Designing a nanobody against a Ruminococcus single-stranded DNA-binding protein

The site on this Ruminococcus single-stranded DNA-binding protein posed a mixed chemical problem. A helix and a strand presented hydrophobic side chains among charged ones, so a nanobody (VHH) had to cover greasy surface while finding partners for nearby charges and backbone groups. All structures and outcomes here came from computational prediction, and none was measured in an assay.

Target sequence: MLNKFMVTGRLTADPEIQTKGESRLCKFTIACDRPKRKGEENPETDFFNCTAWNRNADMIVDWFGKGDMVTLVGAVHINRFEKDGQKRSSTEVKVEEIHFNGGKKRENTAPTDSGYDNPYAGTEDDPLF

Starting nanobody: QVQLQESGGGLVQPGGSLRLSCAASGDDILILSAGWYRQAPGHQRELVAVKKGRRDADYTESVKGRFTISRDNARKMVYLQMNSLKPEDTAVYYCNADLALDYTISEDEYDYWGQGTQVTVSS

Predicted starting complex, target first:
């Protein structure tokens, strides 16, 4: 059956990699702003919980951090479980493709009071593009 | 067709320096990871340095502190700065890279190699 989801958004935190058996796993969340409605000061934001495995997990951790924009293609998975005696579900995007958002990304210019560095802000020899 | 081309090799005295360059030819590509390997006559090819994403580079022990790998995706270049060269560093050096085609990363991996450049450190 067709199950495809595509989104462009920004990571909400620096991603971390986990080992699960012989596999590597990266769970991360991206923020996607909706278009502003007339009279709104700030857009509504959707948050998508994403899961990447193996090569895709490595690439997320190696290339992206808090605030970085990414375009993902994946499948939506709805996981069912029980917590405190109650049935619950969670929605995740299983990452299948990672797209860079083209063009040169210049230097990190914002104050860093959030506590995380932009992983594309680094040495002069490793710009975004 | 995507190709890697090394340059910057040559003859150098012990204690000297060289900068190897590796140019990735092609449109709309991104160098995801890159490495330098070397092979001396009668020996197996060995890893020298590897750069994955924006993470710190890893080096084989014999070159730590002397060699520096870097990547410039704006110019589609990978470099190896080799300082304090020793006769034991004499080898053919090969560039290796994993590339994103059309700025896309997928489960498929592309593994590209250059033709090599000779580095000779005379005693």
């Amino acid at each position: 059956m067709l199950n495809k989801f595509m989104v462009t958004g920004r990571l909400t935190a620096d991603p971390e990699i986990q080992t699960k058996g012989e596999s590597r796993l990266c769970k991360f969340t991206i923020a996607c702003d909706r278009p502003k409605r007339k009279g709104e000061e700030n857009p509504e934001t959707d948050f998508f919980n994403c899961t990447a495995w193996n090569r895709n997990a490595d690439m997320i951790v190696d290339w992206f951090g808090k605030g970085d924009m990414v375009t993902l293609v994946g499948a939506v998975h709805i996981n069912r479980f029980e917590k405190d005696g109650q049935k619950r579900s969670s929605t995740e995007v299983k990452v299948e493709e990672i797209h860079f958002n083209g063009g040169k990304k210049r230097e990190n210019t914002a104050p860093t009071d959030s506590g995380y560095d932009n992983p594309y802000a680094g040495t002069e020899d490793d710009p975004l593009f | 067709q995507v190709q890697l081309q090394e340059s910057g090799g040559g003859l150098v005295q012990p204690g000297g320096s060289l900068r190897l360059s590796c140019a990735a030819s092609g449109d709309d590509i991104l160098i995801l990871s890159a490495g330098w390997y070397r092979q001396a006559p009668g020996h197996q090819r060995e890893l020298v340095a590897v750069k994955k994403g924006r993470r710190d580079a890893d080096y084989t022990e014999s070159v730590k502190g002397r060699f520096t790998i870097s990547r410039d995706n704006a110019r589609k270049m990978v470099y190896l700065q080799m300082n304090s060269l020793k006769p034991e560093d004499t080898a053919v050096y090969y560039c290796n890279a994993d590339l994103a085609l059309d700025y896309t990363i997928s489960e498929d991996e592309y593994d590209y190699w250059g033709q090599g450049t000779q580095v000779t450190v005379s005693s």

Residues were numbered sequentially along each chain, without an antibody numbering scheme. In the starting model, the binder's CDR1 lay against target M59, W63 and F100, and CDR2 met target D62, W63 and D126. CDR3 paired with the strand from target I98 to F100 and also reached target R55. Each mutant was made from, and compared with, the parent sequence, meaning the best design up to that point. All edits were in the binder.

After G53Y, the binder showed a predicted loss in affinity relative to the parent sequence. This CDR2 glycine had only grazed target D62, W63 and D126, and the mutant could not be placed with confidence. A tyrosine ring may have been too bulky here, or the loop may have needed glycine's backbone freedom.

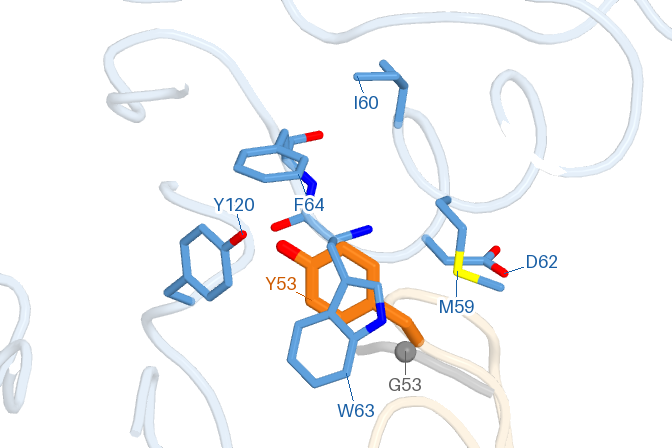
G53Y laid onto the parent's pose near target D62, W63 and Y120, with the old side chain in gray, the new one in orange and target residues in blue. Throughout, dashed lines are the polar contacts of just the one model drawn; the text follows the consensus of the predictions, so the two can differ.

In silico, the S106T mutant's affinity was on par with that of the parent sequence. Serine and threonine at this CDR3 position both hydrogen bonded to target R55 through the backbone, which probably explained why an added methyl group mattered little. Binder E107 gained a salt bridge to target K94, but the parent was retained.

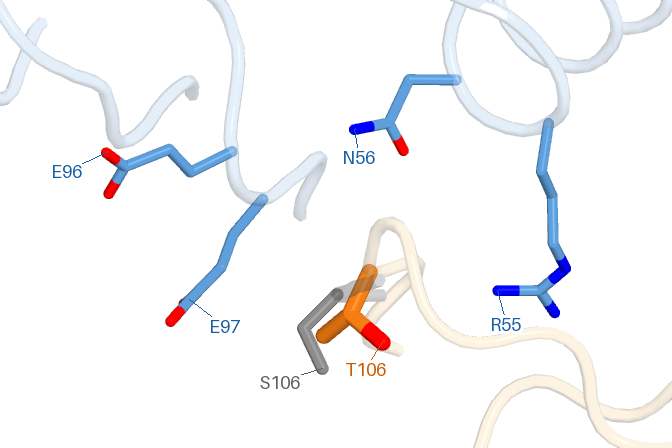
S106T beside target R55, N56, E96 and E97.

For the mutant combining L32I and I105K, the predicted strength of binding shrank. Binder L32, in CDR1, had rested against target M59, W63 and F100, with a backbone hydrogen bond to W63. Binder I105, in CDR3, had touched target M59, I98 and F100 and paired its backbone with I98. No reliable pose emerged. A charged lysine in that hydrophobic patch was a plausible cause, although the two edits were not separated.

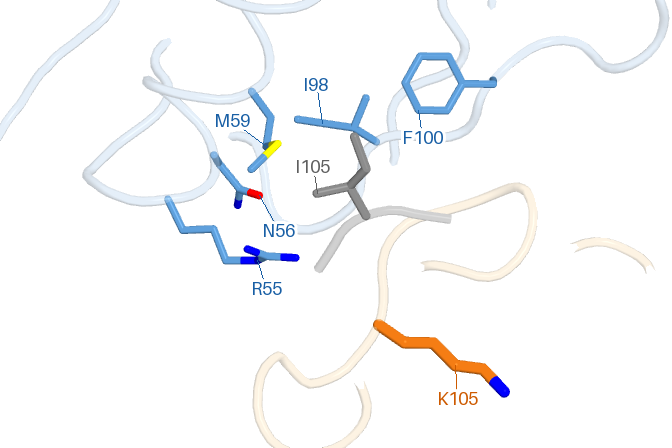
I105K laid onto the parent's pose, among target R55, M59, I98 and F100.

With L32M, R54I and T104N together, interaction with the target was predicted to be disfavoured. Besides altering the hydrophobic contact at binder position 32, these edits replaced a CDR2 arginine that had lain against target W63 and hydrogen bonded to the backbones of D62 and Y120. They also replaced a CDR3 threonine that had touched and hydrogen bonded to target H99. Isoleucine could not supply arginine's reach or polar tip, but the pose was uncertain and no single edit could be blamed.

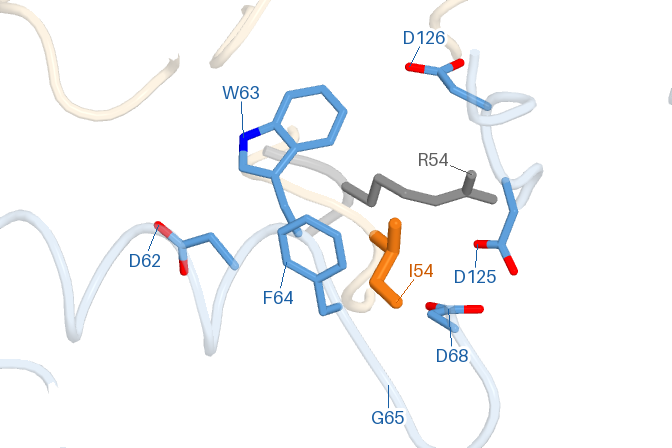
R54I near target D62, W63, D68 and D126.

Relative to the parent sequence, L32M with R55N made the nanobody a poorer binder in the prediction. Binder R55, in CDR2, had formed a salt bridge with target D62, which neutral asparagine could not reproduce. Methionine put a longer, more flexible chain where leucine had met target M59, W63 and F100. The model settled on no trustworthy pose, and either edit could have been responsible.

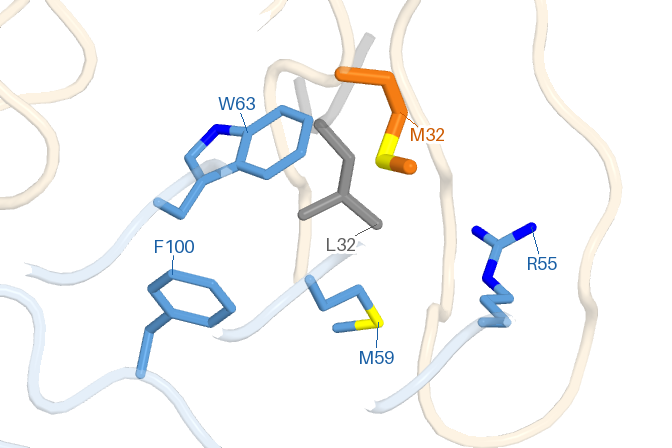
L32M facing target R55, M59, W63 and F100.

After E109K, the binder's computed affinity stayed about level with that of the parent sequence, which was kept. The CDR3 glutamate had lain against target R55, so reversing its charge might have been expected to hurt. The mutant's pose was uncertain, however, leaving the result unexplained and only weak evidence that lysine was tolerated.

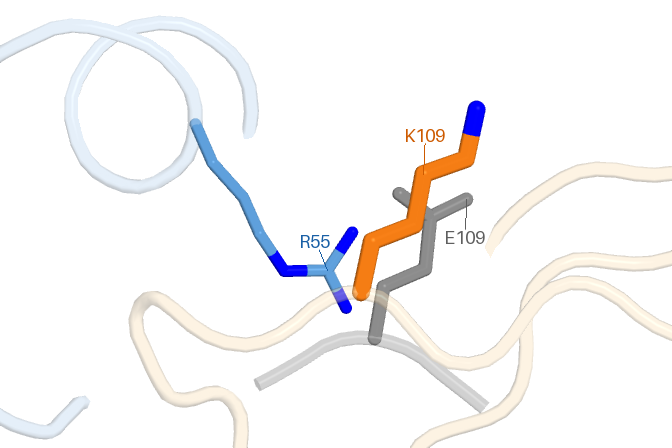
E109K next to target R55.

In silico, the L32V mutant's affinity improved over that of the parent sequence. Valine kept leucine's contacts with target M59, W63 and F100 and the backbone hydrogen bond to W63, but the pose shifted. In CDR3, binder L99 gained a backbone hydrogen bond to target R55 while binder S106 lost its own. Binder A100 came against target F100, and binder T104 against target E97. The shorter side chain may have let the nanobody settle more snugly onto the hydrophobic patch. L32V was carried forward.

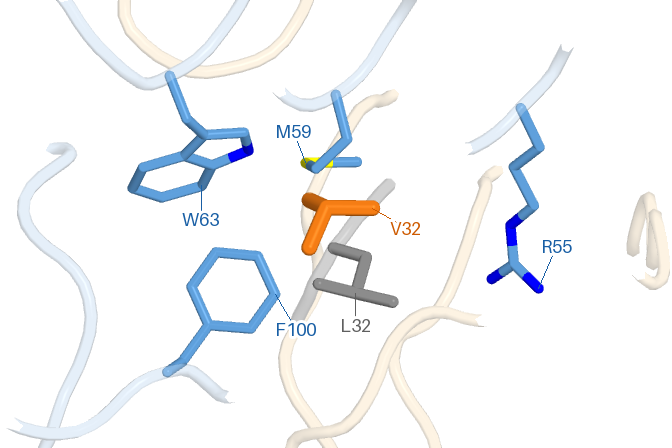
L32V beside target M59, W63 and F100.

For the mutant combining T104I and S106T, the predicted strength of binding grew. Isoleucine at binder position 104 gave up threonine's hydrogen bond to target H99 but still lay against E97 and H99. Position 106 only brushed target R55, N56 and E96, adding a light touch on E97 as threonine, and the pose moved again. S106T alone had made little difference in an earlier parent, which hinted that nonpolar packing at 104 helped, but T104I was never tested alone. Both edits joined the parent sequence.

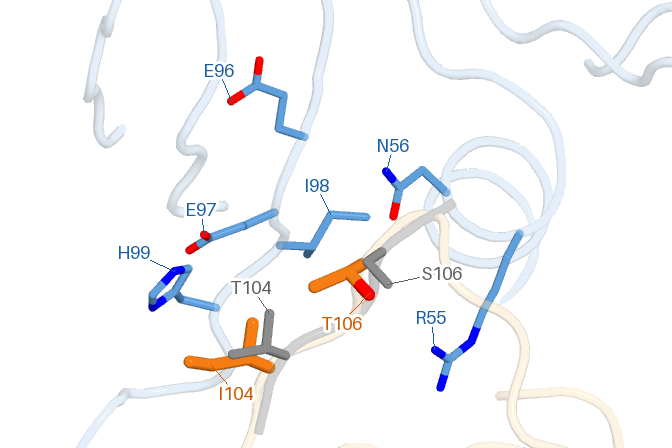
T104I and S106T with target R55, N56, E96, E97 and H99.

Under R55K, the modelled interaction with the target was essentially unaffected. Lysine in CDR2 preserved the packing and salt bridge with target D62 and also touched V61. Either long, positive side chain seemed able to serve this acidic spot on the helix. The parent kept its arginine.

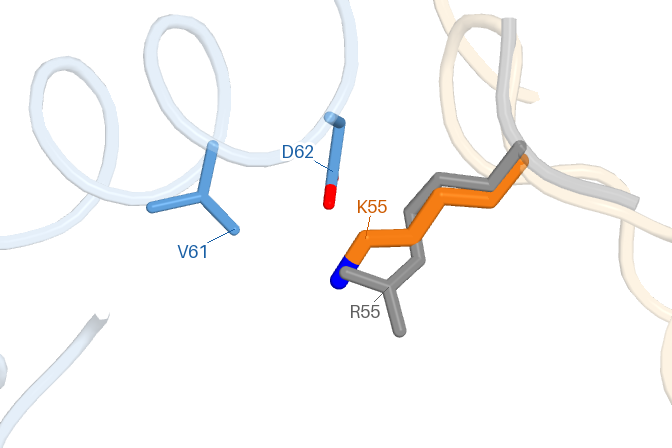
The binder's R55K edit beside target V61 and D62.

Relative to the parent sequence, I104V was predicted to make an equivalent binder. Valine lay against target E97 and H99 just as isoleucine had. Both are nonpolar and branched close to the backbone, a shape that suits strands, and isoleucine's extra carbon apparently added little. The edit was not adopted.

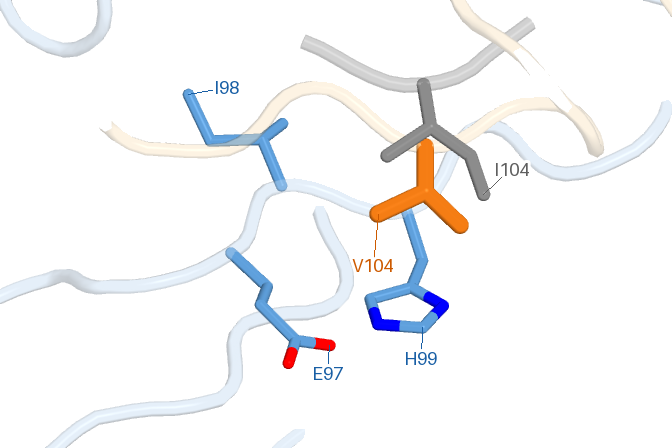
I104V over target E97, I98 and H99.

After L30P, the binder showed a large predicted loss in affinity relative to the parent sequence. This CDR1 leucine had nestled against the rings of target W63 and F100, and the mutant had no dependable pose. Proline has less reach, lacks a backbone NH and restricts the chain, so it may have both removed packing and distorted the loop.

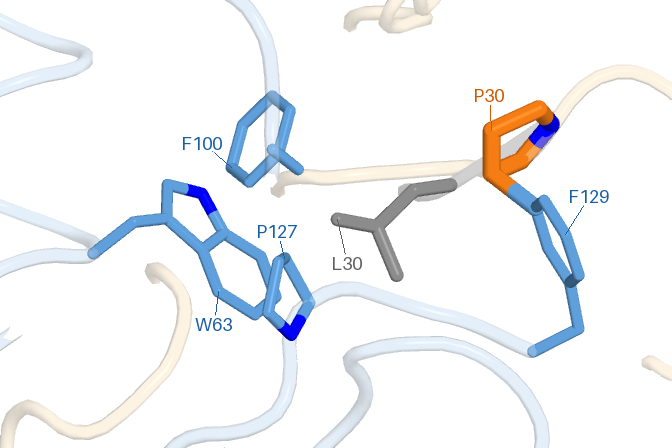
L30P near target W63, F100, P127 and F129.

In silico, the affinity of the mutant carrying L99I, Y103T and E107S declined sharply relative to that of the parent sequence. In the parent's CDR3, L99 had made a backbone hydrogen bond to target R55, Y103 had both lain against target F100 and paired with its backbone, and E107 had formed a salt bridge with target K94. The edits removed an aromatic ring and a negative charge and moved a branch point closer to the backbone. Any of these could have mattered, and no convincing pose was found to distinguish them.

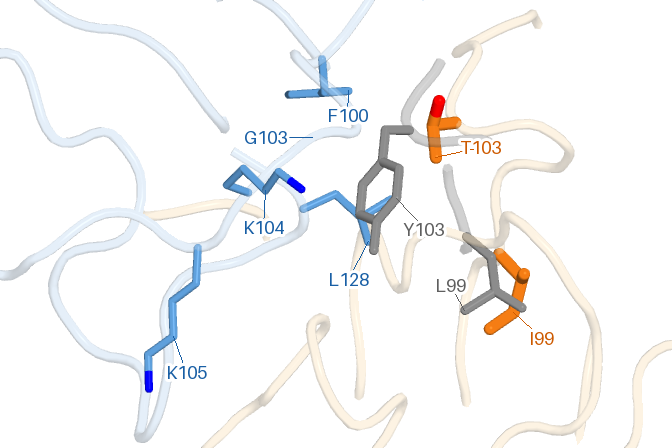
Y103T and L99I with target F100, G103, K104 and K105.

For the Y103F mutant, the predicted strength of binding held steady. Phenylalanine kept the backbone pairing with target F100, although the side-chain packing against that residue dropped away. The tyrosine hydroxyl therefore appeared dispensable, and the backbone bond may have been the more important contact. Tyrosine stayed in the parent.

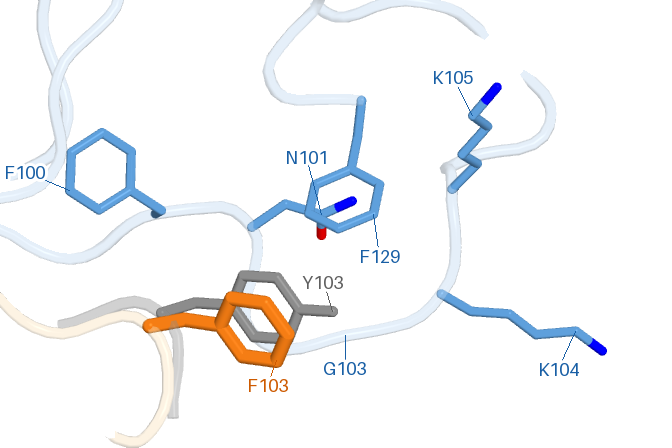
Y103F near target F100, N101, K104 and F129.

Under L99F, interaction with the target was predicted to be favoured. Like leucine, phenylalanine engaged the target only through a backbone hydrogen bond to R55, so the contacts did not explain the gain. The pose shifted, and the ring may have acted indirectly by shaping CDR3. L99F entered the parent sequence.

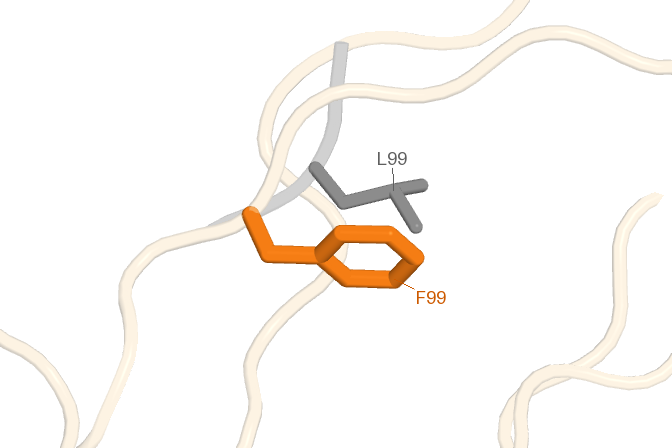
L99F, with no target residue close enough to be drawn.

Relative to the parent sequence, A100K made the nanobody a much poorer binder in the prediction. The small CDR3 alanine had sat against target F100, and the mutant could not be positioned reliably. A long, charged lysine probably fitted badly against this hydrophobic surface, and the positive charge of target R55 nearby may have added to the cost.

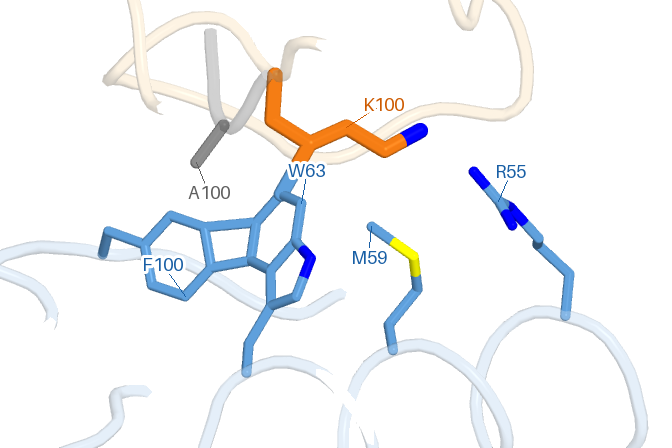
A100K facing target R55, M59, W63 and F100.

After K52R, I105V and D108E together, the binder showed a predicted gain in affinity over the parent sequence. In CDR2, arginine rested against target D62, which lysine had only skimmed. In CDR3, valine kept the contacts with target R55, M59 and F100 and the backbone pairing with I98, though it no longer packed against I98. Glutamate retained aspartate's backbone hydrogen bond to target R55. These conservative changes may have refined the fit as the pose shifted, but none could be credited individually. All three were kept.

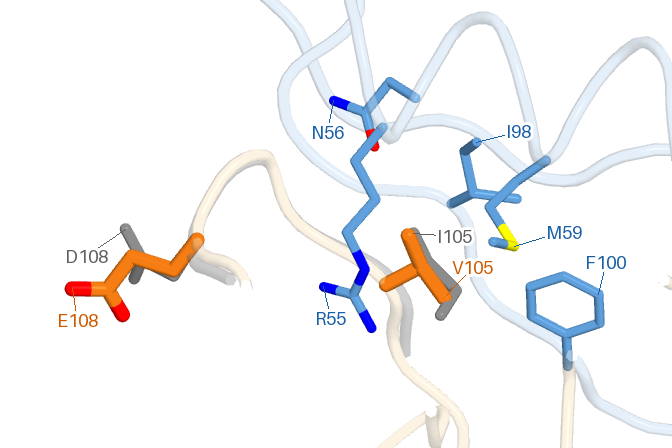
I105V and D108E with target R55, M59, I98 and F100.

That mutant was the best design overall, carrying L32V, K52R, L99F, T104I, I105V, S106T and D108E. Its interface was modelled with confidence, and its predicted binding was far better than that of the starting nanobody.

Final nanobody: QVQLQESGGGLVQPGGSLRLSCAASGDDILIVSAGWYRQAPGHQRELVAVKRGRRDADYTESVKGRFTISRDNARKMVYLQMNSLKPEDTAVYYCNADFALDYIVTEEEYDYWGQGTQVTVSS

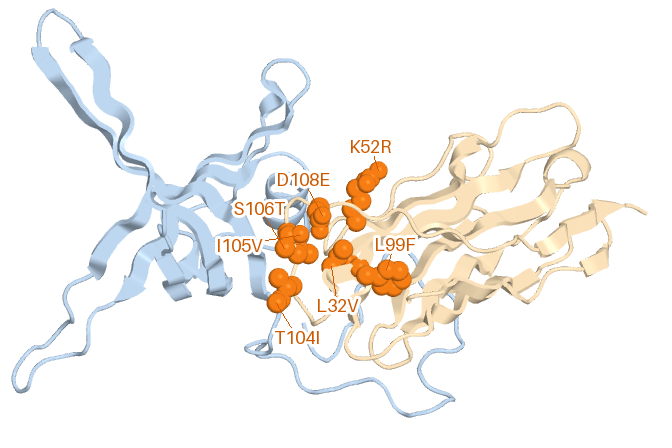
The whole final complex, with the target in pale blue, the binder in pale orange and the side chains that differ from the start as orange spheres.

Taken together, the predictions favoured nonpolar cover for target M59, W63 and F100, supplied by binder L30, V32, A100 and V105. Valine outperformed leucine at 32, so more bulk was not necessarily better. Along the target strand, they favoured backbone pairing from binder positions 103 and 105, with tyrosine or phenylalanine at 103 and isoleucine or valine at 104. Phenylalanine was preferred to leucine at 99, for reasons that remained unclear.

Around that core, the favoured design matched the target's charges. Binder position 55 took arginine or lysine opposite target D62, while binder R54 and framework R71 lay against target W63 and formed salt bridges with D68 and D126, respectively. Binder D98 and E107 paired with target R55 and K94, and the CDR3 backbone also hydrogen bonded to target R55. The predictions argued most directly against proline at binder position 30, lysine at 100 and tyrosine at 53. With less certainty, because these edits came only in combinations, they also discouraged lysine at 105, loss of the ring at 103 and removal of the charges at 54, 55 or 107.